User: Which surface of peptide deformylase, the bacterial enzyme that removes the formyl group from new proteins, does this binder cover? It is a 64-residue minibinder.

Target: MAVKKVLQYGEKSLREPSKEVHKVSKKITELVQDLLDTMYAKNGVGLAAPQIGINLRVFVIDVSTNDEPLKPFVFINPKIIKKSGAIVCEEGCLSFPEAYAKAKRYKYVMVKALDIHGKPFVMEAFDGSLLARAIQHENDHLDGILFIDHCASRFEMDEVLKEHNLPPLEPDKLLDEPDIDKELEQEQSND

Starting binder: MYKDLSLEELAEVLKEEFSHYKGSDVKPAKKNGIEFVLVTAINSRGELEFIRYYNPDDFDDIDF

Modelled complex:
Amino acid sequence: MAVKKVLQYGEKSLREPSKEVHKVSKKITELVQDLLDTMYAKNGVGLAAPQIGINLRVFVIDVSTNDEPLKPFVFINPKIIKKSGAIVCEEGCLSFPEAYAKAKRYKYVMVKALDIHGKPFVMEAFDGSLLARAIQHENDHLDGILFIDHCASRFEMDEVLKEHNLPPLEPDKLLDEPDIDKELEQEQSND
Amino acid sequence: MYKDLSLEELAEVLKEEFSHYKGSDVKPAKKNGIEFVLVTAINSRGELEFIRYYNPDDFDDIDF
């Protein structure tokens, strides 16, 4: 129901893990609406609850065009249950104003979640598409992981952060991300 | 909701849900013994999205 302030990189709460939703109540449906209002007002493809200061496991995504009725995806208590492949694509994030950099993502993801009515669903997105990458991007926020943590080049990421007056990249982390070199070897072995 | 629907019923629900996406197509399908509904649609960048929706019961070892 309102456009909320989006927390910027450097705010400690963006690094905190989010808690599961126990019931899809009015508070949760209002949270979803706040996420949608904020995402659309700022021209985002997705937004996770921690980015507006609510550390609950909820995010929204809309990959449709602006000239059609909006129909977002709502993910409550999401979990990526299968993933494979590798792709490197440029990403941005509303918590990193005007900063874009290449990030490593799985090409294929299967996710389970609850919808806005509290009903379970399982879906799979393919080919490193915008939706497939957005699901991973938003799900990471729920674990305090930011897209810069998956950067393809730490040097280039540091340059982008500096250019945009954002804090420098943090020390290396152990991450759940694809091994780009291993995926290339597997593709070559399928002669 | 999806667990209570036949494959064809799920496809009809998803067809309605994706009706606003350009070039959308929704059809039942099967691979390796597992049924799903395949959704294809064009996203805001003019690219194809390929999405498979599964019956949650086919993943009984997964808590929701």

Reply: It covers an exposed strand edge and the surface to either side. The binder's third strand pairs with the target from Val122 to Phe126. One flank holds target Val63, Leu130 and Leu131, while the binder's tail lies on the other, near target Ile81 and Lys112. Every structure and binding outcome here is computed, not measured.

User: Would changing binder Arg52 to Lys mature affinity?

Reply: Yes, it is predicted to, and this becomes the running best. Lysine keeps the backbone hydrogen bond to target Glu124 and the packing on target Phe126, but gives up arginine's salt bridge and packing with Glu124. The contacts don't explain the gain, though the salt bridge appears dispensable.

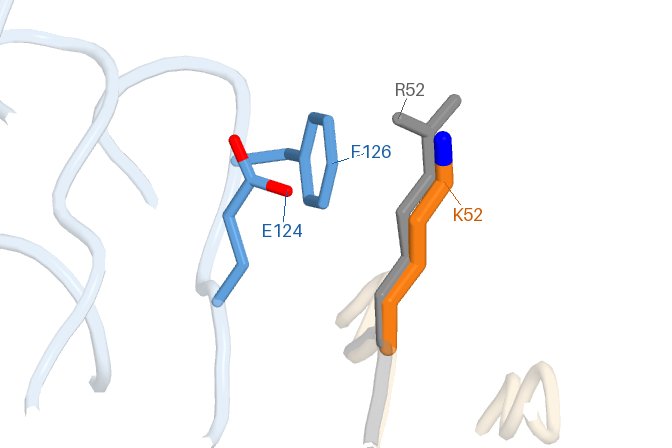
Arg52 to Lys beside target Glu124 and Phe126, with the old side chain gray, the new one orange and target residues blue. Only one of the repeated predictions is pictured each time, with dashes for its possible hydrogen bonds; the text counts only contacts that most of the models share.

User: Do Glu49 to Ser and Tyr53 to Phe together tend to improve or spoil binding?

Reply: They spoil it badly in the prediction, leaving no reliable pose. In the running best, Glu49 hydrogen-bonds to target Ser129 and the backbone of Leu130 and Leu131, while Tyr53 rests on target Met123. Serine is probably too short to reach those partners, but the two changes aren't separated.

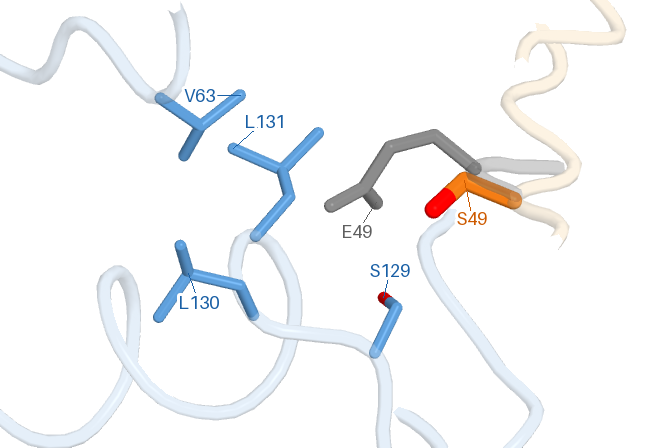
Glu49 to Ser, with target Val63, Ser129, Leu130 and Leu131.

User: What's the likely effect of Tyr54 to Asp with Asp63 to Arg?

Reply: Likely a large loss in binding, with no dependable placement of the binder. Tyr54 lies against target Met110 and Val122 and hydrogen-bonds to target Glu124, whereas binder Asp63 only grazes target Lys112. Aspartate would remove the ring and put negative charge near a glutamate; arginine might also repel the lysine.

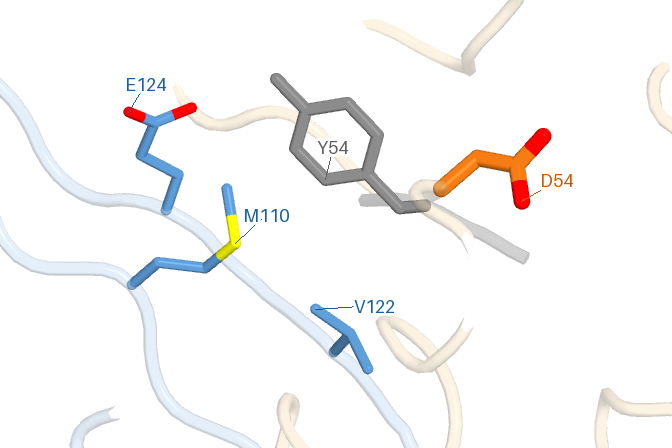
Tyr54 to Asp, overlaid on the earlier pose, with target Met110, Val122 and Glu124.

User: Rate Lys52 to Arg plus Tyr53 to Leu as positive, negative or null for affinity.

Reply: Strongly negative, by prediction, and the binding pose is uncertain. The starting binder docks with Arg52, so suspicion falls more on Leu53, which may not cover target Met123 as a flat aromatic ring does. Leucine isn't tried alone, however.

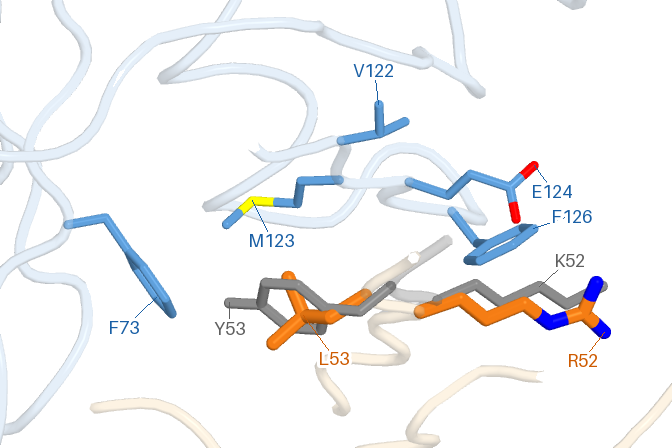
Lys52 to Arg and Tyr53 to Leu, with target Phe73, Val122, Met123, Glu124 and Phe126.

User: What would you expect from Asp63 to Gln?

Reply: Expect roughly unchanged binding, so the running best stays. The aspartate just brushes target Lys112, and glutamine finds no lasting partner. The negative charge seems to contribute little here.

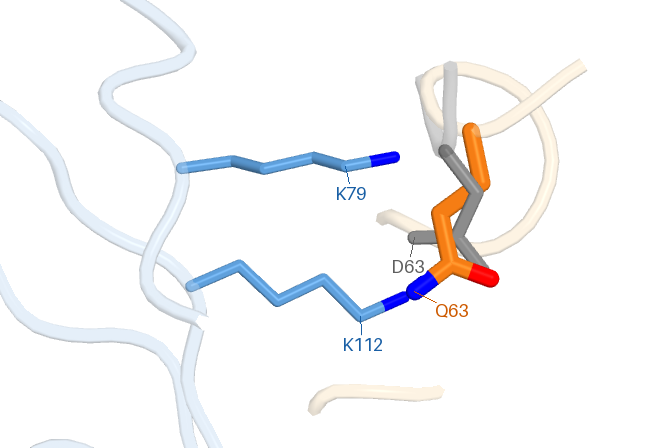
Asp63 to Gln near target Lys79 and Lys112.

User: Would Gly23 to Ser with Phe50 to Ile count as affinity-maturing?

Reply: Yes, the pair is predicted to mature affinity, and both carry forward. Position 23 makes no stable target contact before or after. Ile50 packs on target Phe126, as phenylalanine does, and restores a backbone hydrogen bond to it seen in the starting design. Binder Glu16 also gains a salt bridge to target Lys71. Isoleucine favors strands and may steady the pairing, but neither change can take sole credit.

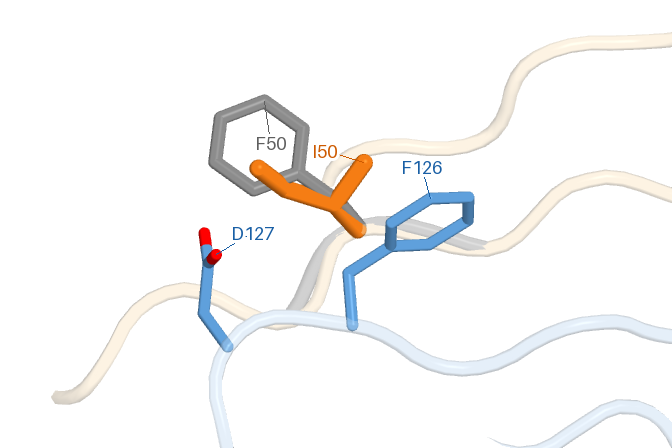
Phe50 to Ile beside target Phe126 and Asp127.

User: Does Asp4 to Asn tend to help or harm binding?

Reply: It seems to do neither in the model, and it isn't kept at this step. Neither side chain engages the target consistently, so removing the charge has little to act on.

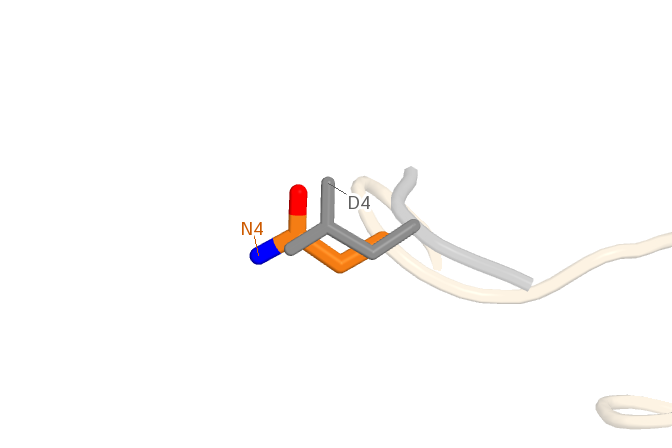
Asp4 to Asn, with no target residue near enough to draw.

User: What's the likely effect of Leu7 to Phe, Phe18 to Tyr and Lys52 to Arg?

Reply: Likely a large loss in binding. Position 7 stays off the interface, Tyr18 keeps the contact with target Phe73, and Arg52 recovers its salt bridge to target Glu124, while binder Glu16 loses its own to target Lys71. The contacts don't account for so large a drop, but again a salt bridge at position 52 guarantees no predicted gain.

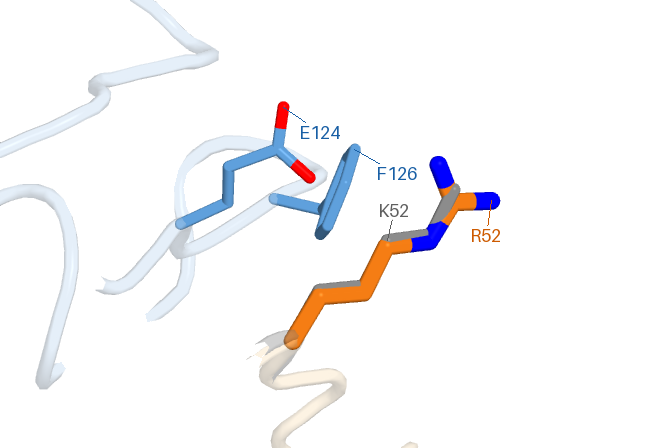
Lys52 to Arg beside target Glu124 and Phe126.

User: How would you rate Phe64 to Met for affinity?

Reply: Negative, most likely. In the running best, this terminal phenylalanine sits against target Lys79 and Ile81. Methionine settles nowhere on the target, and binder Ile50 loses its backbone bond to target Phe126. A flexible side chain at the chain's end may be a poor anchor.

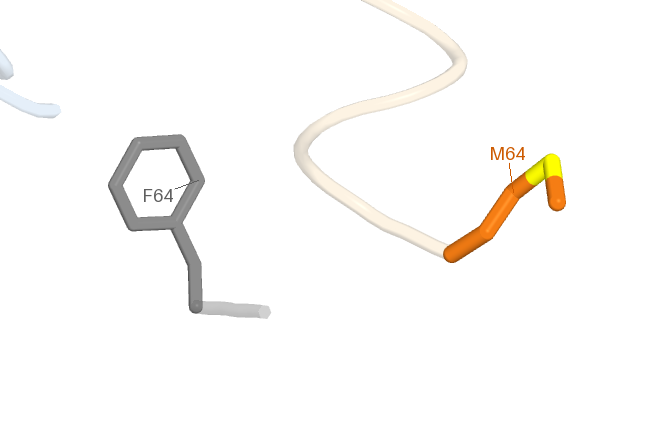
Phe64 to Met, with the old binder overlaid on the new pose and no target residue near enough to draw.

User: What would you expect if Ser44 to Asp were applied?

Reply: Expect much weaker binding. Ser44 holds the backbone of target Val63 with two hydrogen bonds, one from its own backbone and one from its hydroxyl. Aspartate keeps only the first, though it touches target Ser64 and Thr65. A carboxylate cannot donate a hydrogen bond as a hydroxyl can, which may explain the loss.

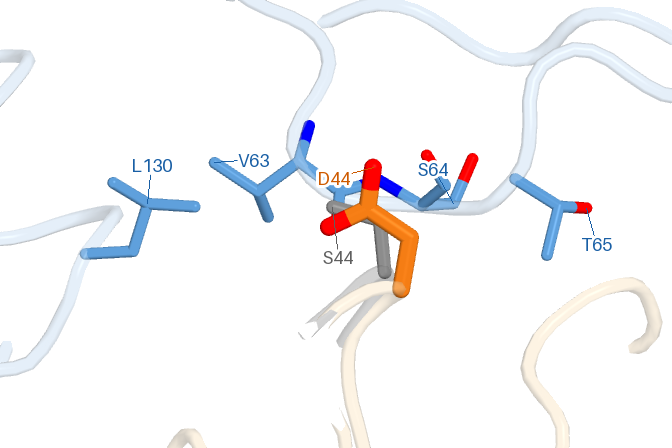
Ser44 to Asp, with target Val63, Ser64, Thr65 and Leu130.

User: Would His20 to Leu be an affinity-maturing change?

Reply: No, it sharply erodes predicted affinity. His20 hydrogen-bonds to target Ser64 and leans on target Lys71, while leucine touches target Leu70 instead. The salt bridge from binder Glu16 and the backbone bond from Ile50 also disappear. This loop seems to suit a polar ring better than a purely hydrophobic side chain.

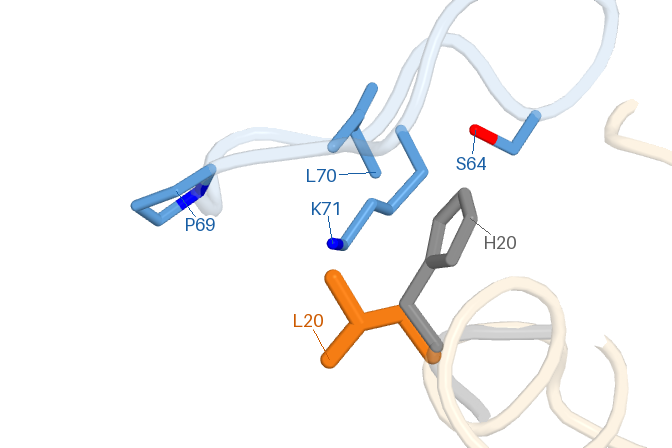
His20 to Leu, with target Ser64, Pro69, Leu70 and Lys71.

User: Do Asp4 to Asn, Ala41 to Leu and Phe64 to Val together improve or spoil binding?

Reply: They are predicted to improve it, and all three join the running best. Val64 keeps the contact with target Lys79 and trades Ile81 for Lys112, Ala113 and Leu114. Leu41 just reaches target Val63, which alanine doesn't. Binder Tyr21 gains a hydrogen bond to the backbone of target Thr65, although binder His20 lets go of target Ser64 and Lys71. Asn4 is neutral alone, so the gain probably comes from the compact valine, the longer leucine or both.

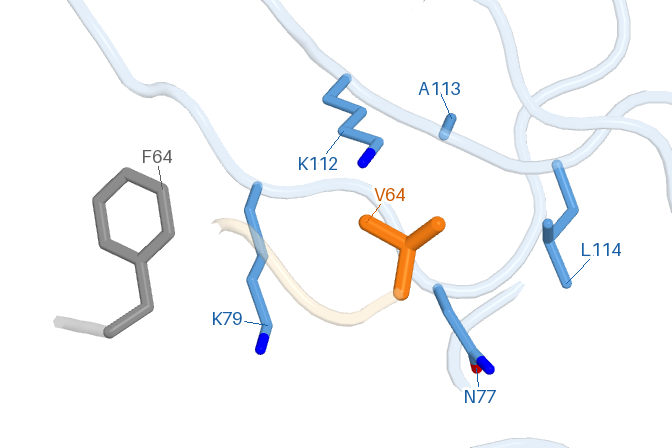
Phe64 to Val, with the old binder overlaid on the new pose, beside target Asn77, Lys79, Lys112, Ala113 and Leu114.

User: What's the likely effect of Phe18 to Val, Glu47 to Trp and Asp63 to Ser?

Reply: Likely a severe loss, with no trustworthy pose. In the running best, Phe18 lies against target Lys71 and Phe73, Glu47 skims target Leu130, and the backbone of Asp63 bonds to target Lys79. Valine may be too short to replace the ring, or tryptophan too bulky; the causes can't be separated.

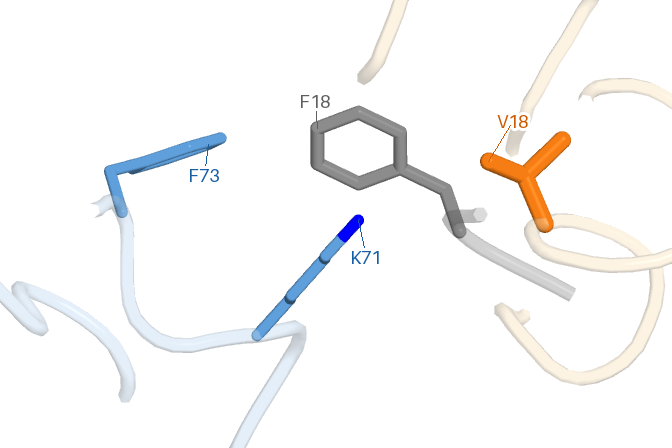
Phe18 to Val beside target Lys71 and Phe73.

User: Rate Asn43 to Ser with Tyr53 to Phe for affinity.

Reply: Negative, most likely. Asn43 fits against target Val63 and Leu130, which the smaller serine only brushes. Phe53 still covers target Met123, but binder Ile51 loses touch with target Phe73. Either change could be responsible. Since Phe53 allows a pose here, the earlier collapse with Ser49 points more toward the loss of binder Glu49.

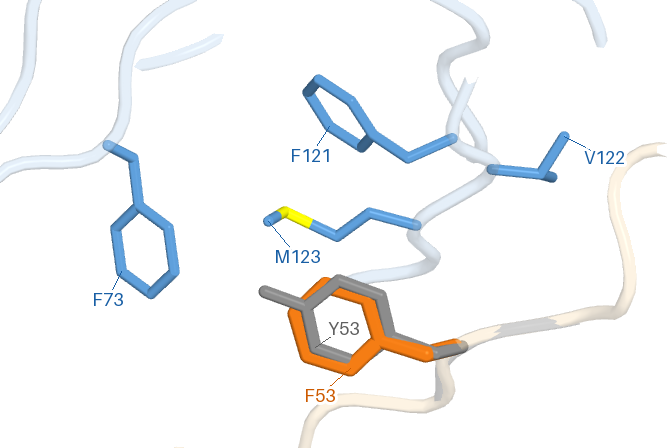
Tyr53 to Phe, with target Phe73, Phe121, Val122 and Met123.

User: What would you expect from Met1 to Tyr, Phe18 to Glu and Phe59 to Leu?

Reply: Expect far weaker binding and a shifted pose. Position 1 loses a faint contact with target Lys119, and Glu18 abandons target Lys71 and Phe73. Phe59 spans target Ile81, Met110 and Val122, but leucine reaches only Val122. Removing two rings from largely hydrophobic patches is a plausible cause, though their shares are unknown.

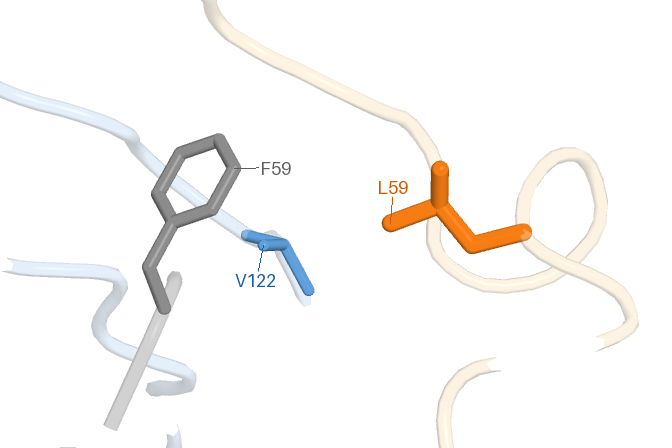
Phe59 to Leu, with the old binder overlaid on the new pose, beside target Val122.

User: Would Ser44 to Asp with Tyr54 to Phe mature affinity?

Reply: No, predicted affinity falls steeply and the binder shifts. Asp44 loses the backbone bond to target Val63 and ends up near the like charge of target Glu68. Phe54 has no hydroxyl for target Glu124, leaves target Met110, and moves its backbone pairing from target Val122 to Pro120. Asp44 is already very unfavorable alone, so the hydroxyl's own value stays uncertain.

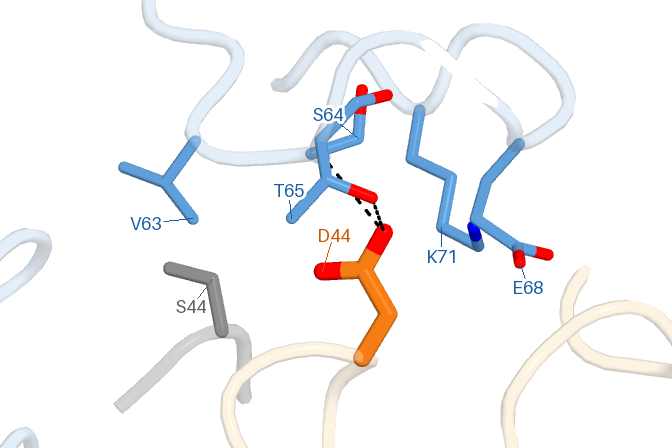
Ser44 to Asp, with the old binder overlaid on the new pose, beside target Val63, Ser64, Thr65, Glu68 and Lys71.

User: Do Ile51 to Arg and Tyr53 to Glu tend to improve or spoil binding?

Reply: They are predicted to spoil it badly, and no convincing pose emerges. Ile51 nestles among target Phe73, Met123 and Leu131, with Tyr53 also on Met123. Charged groups would probably pay heavily for shedding water on this hydrophobic patch.

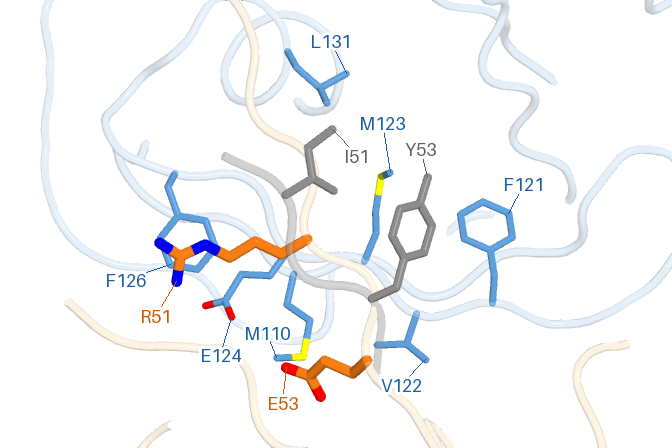
Ile51 to Arg and Tyr53 to Glu, overlaid on the earlier pose, with target Met110, Phe121, Val122, Met123, Glu124, Phe126 and Leu131.

User: Which design comes out best overall?

Reply: The one carrying Asp4 to Asn, Gly23 to Ser, Ala41 to Leu, Phe50 to Ile, Arg52 to Lys and Phe64 to Val. Its interface is modelled with confidence, and it is predicted to bind far better than the start.

Final binder: MYKNLSLEELAEVLKEEFSHYKSSDVKPAKKNGIEFVLVTLINSRGELEIIKYYNPDDFDDIDV

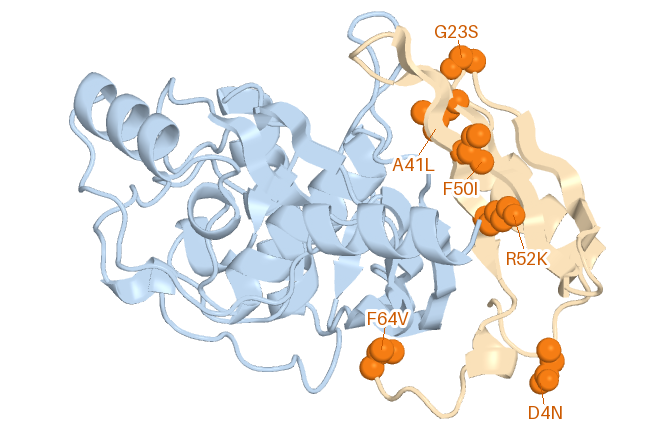
The final complex, with the target pale blue, the binder pale orange and side chains that differ from the start as orange spheres.

User: So what does this target want from a binder?

Reply: The predictions favor a strand paired with the target's edge at Val122 and Glu124. On the binder, that strand carries Glu49 to accept hydrogen bonds around target Ser129, Ile50 and Lys52 against target Phe126, hydrophobic Ile51 and aromatic Tyr53 over target Met123, and Tyr54 across target Met110 and Val122.

On one flank, they favor a ring at binder position 18 against target Phe73, with Asn43, a small uncharged Ser44 and Tyr21 along the target loop that includes Val63 and Thr65. On the other, they favor Phe59 and a compact Val64 holding down the tail. Binder positions 4 and 63 tolerate the amides tried.

They disfavor Asp44, Leu20 and Met64, each tried alone, and prefer lysine to arginine at 52 despite the lost salt bridge. On the less direct evidence of combined changes, they also argue against shortening Glu49, removing the interface rings, or putting charges at binder positions 51, 53 and 54.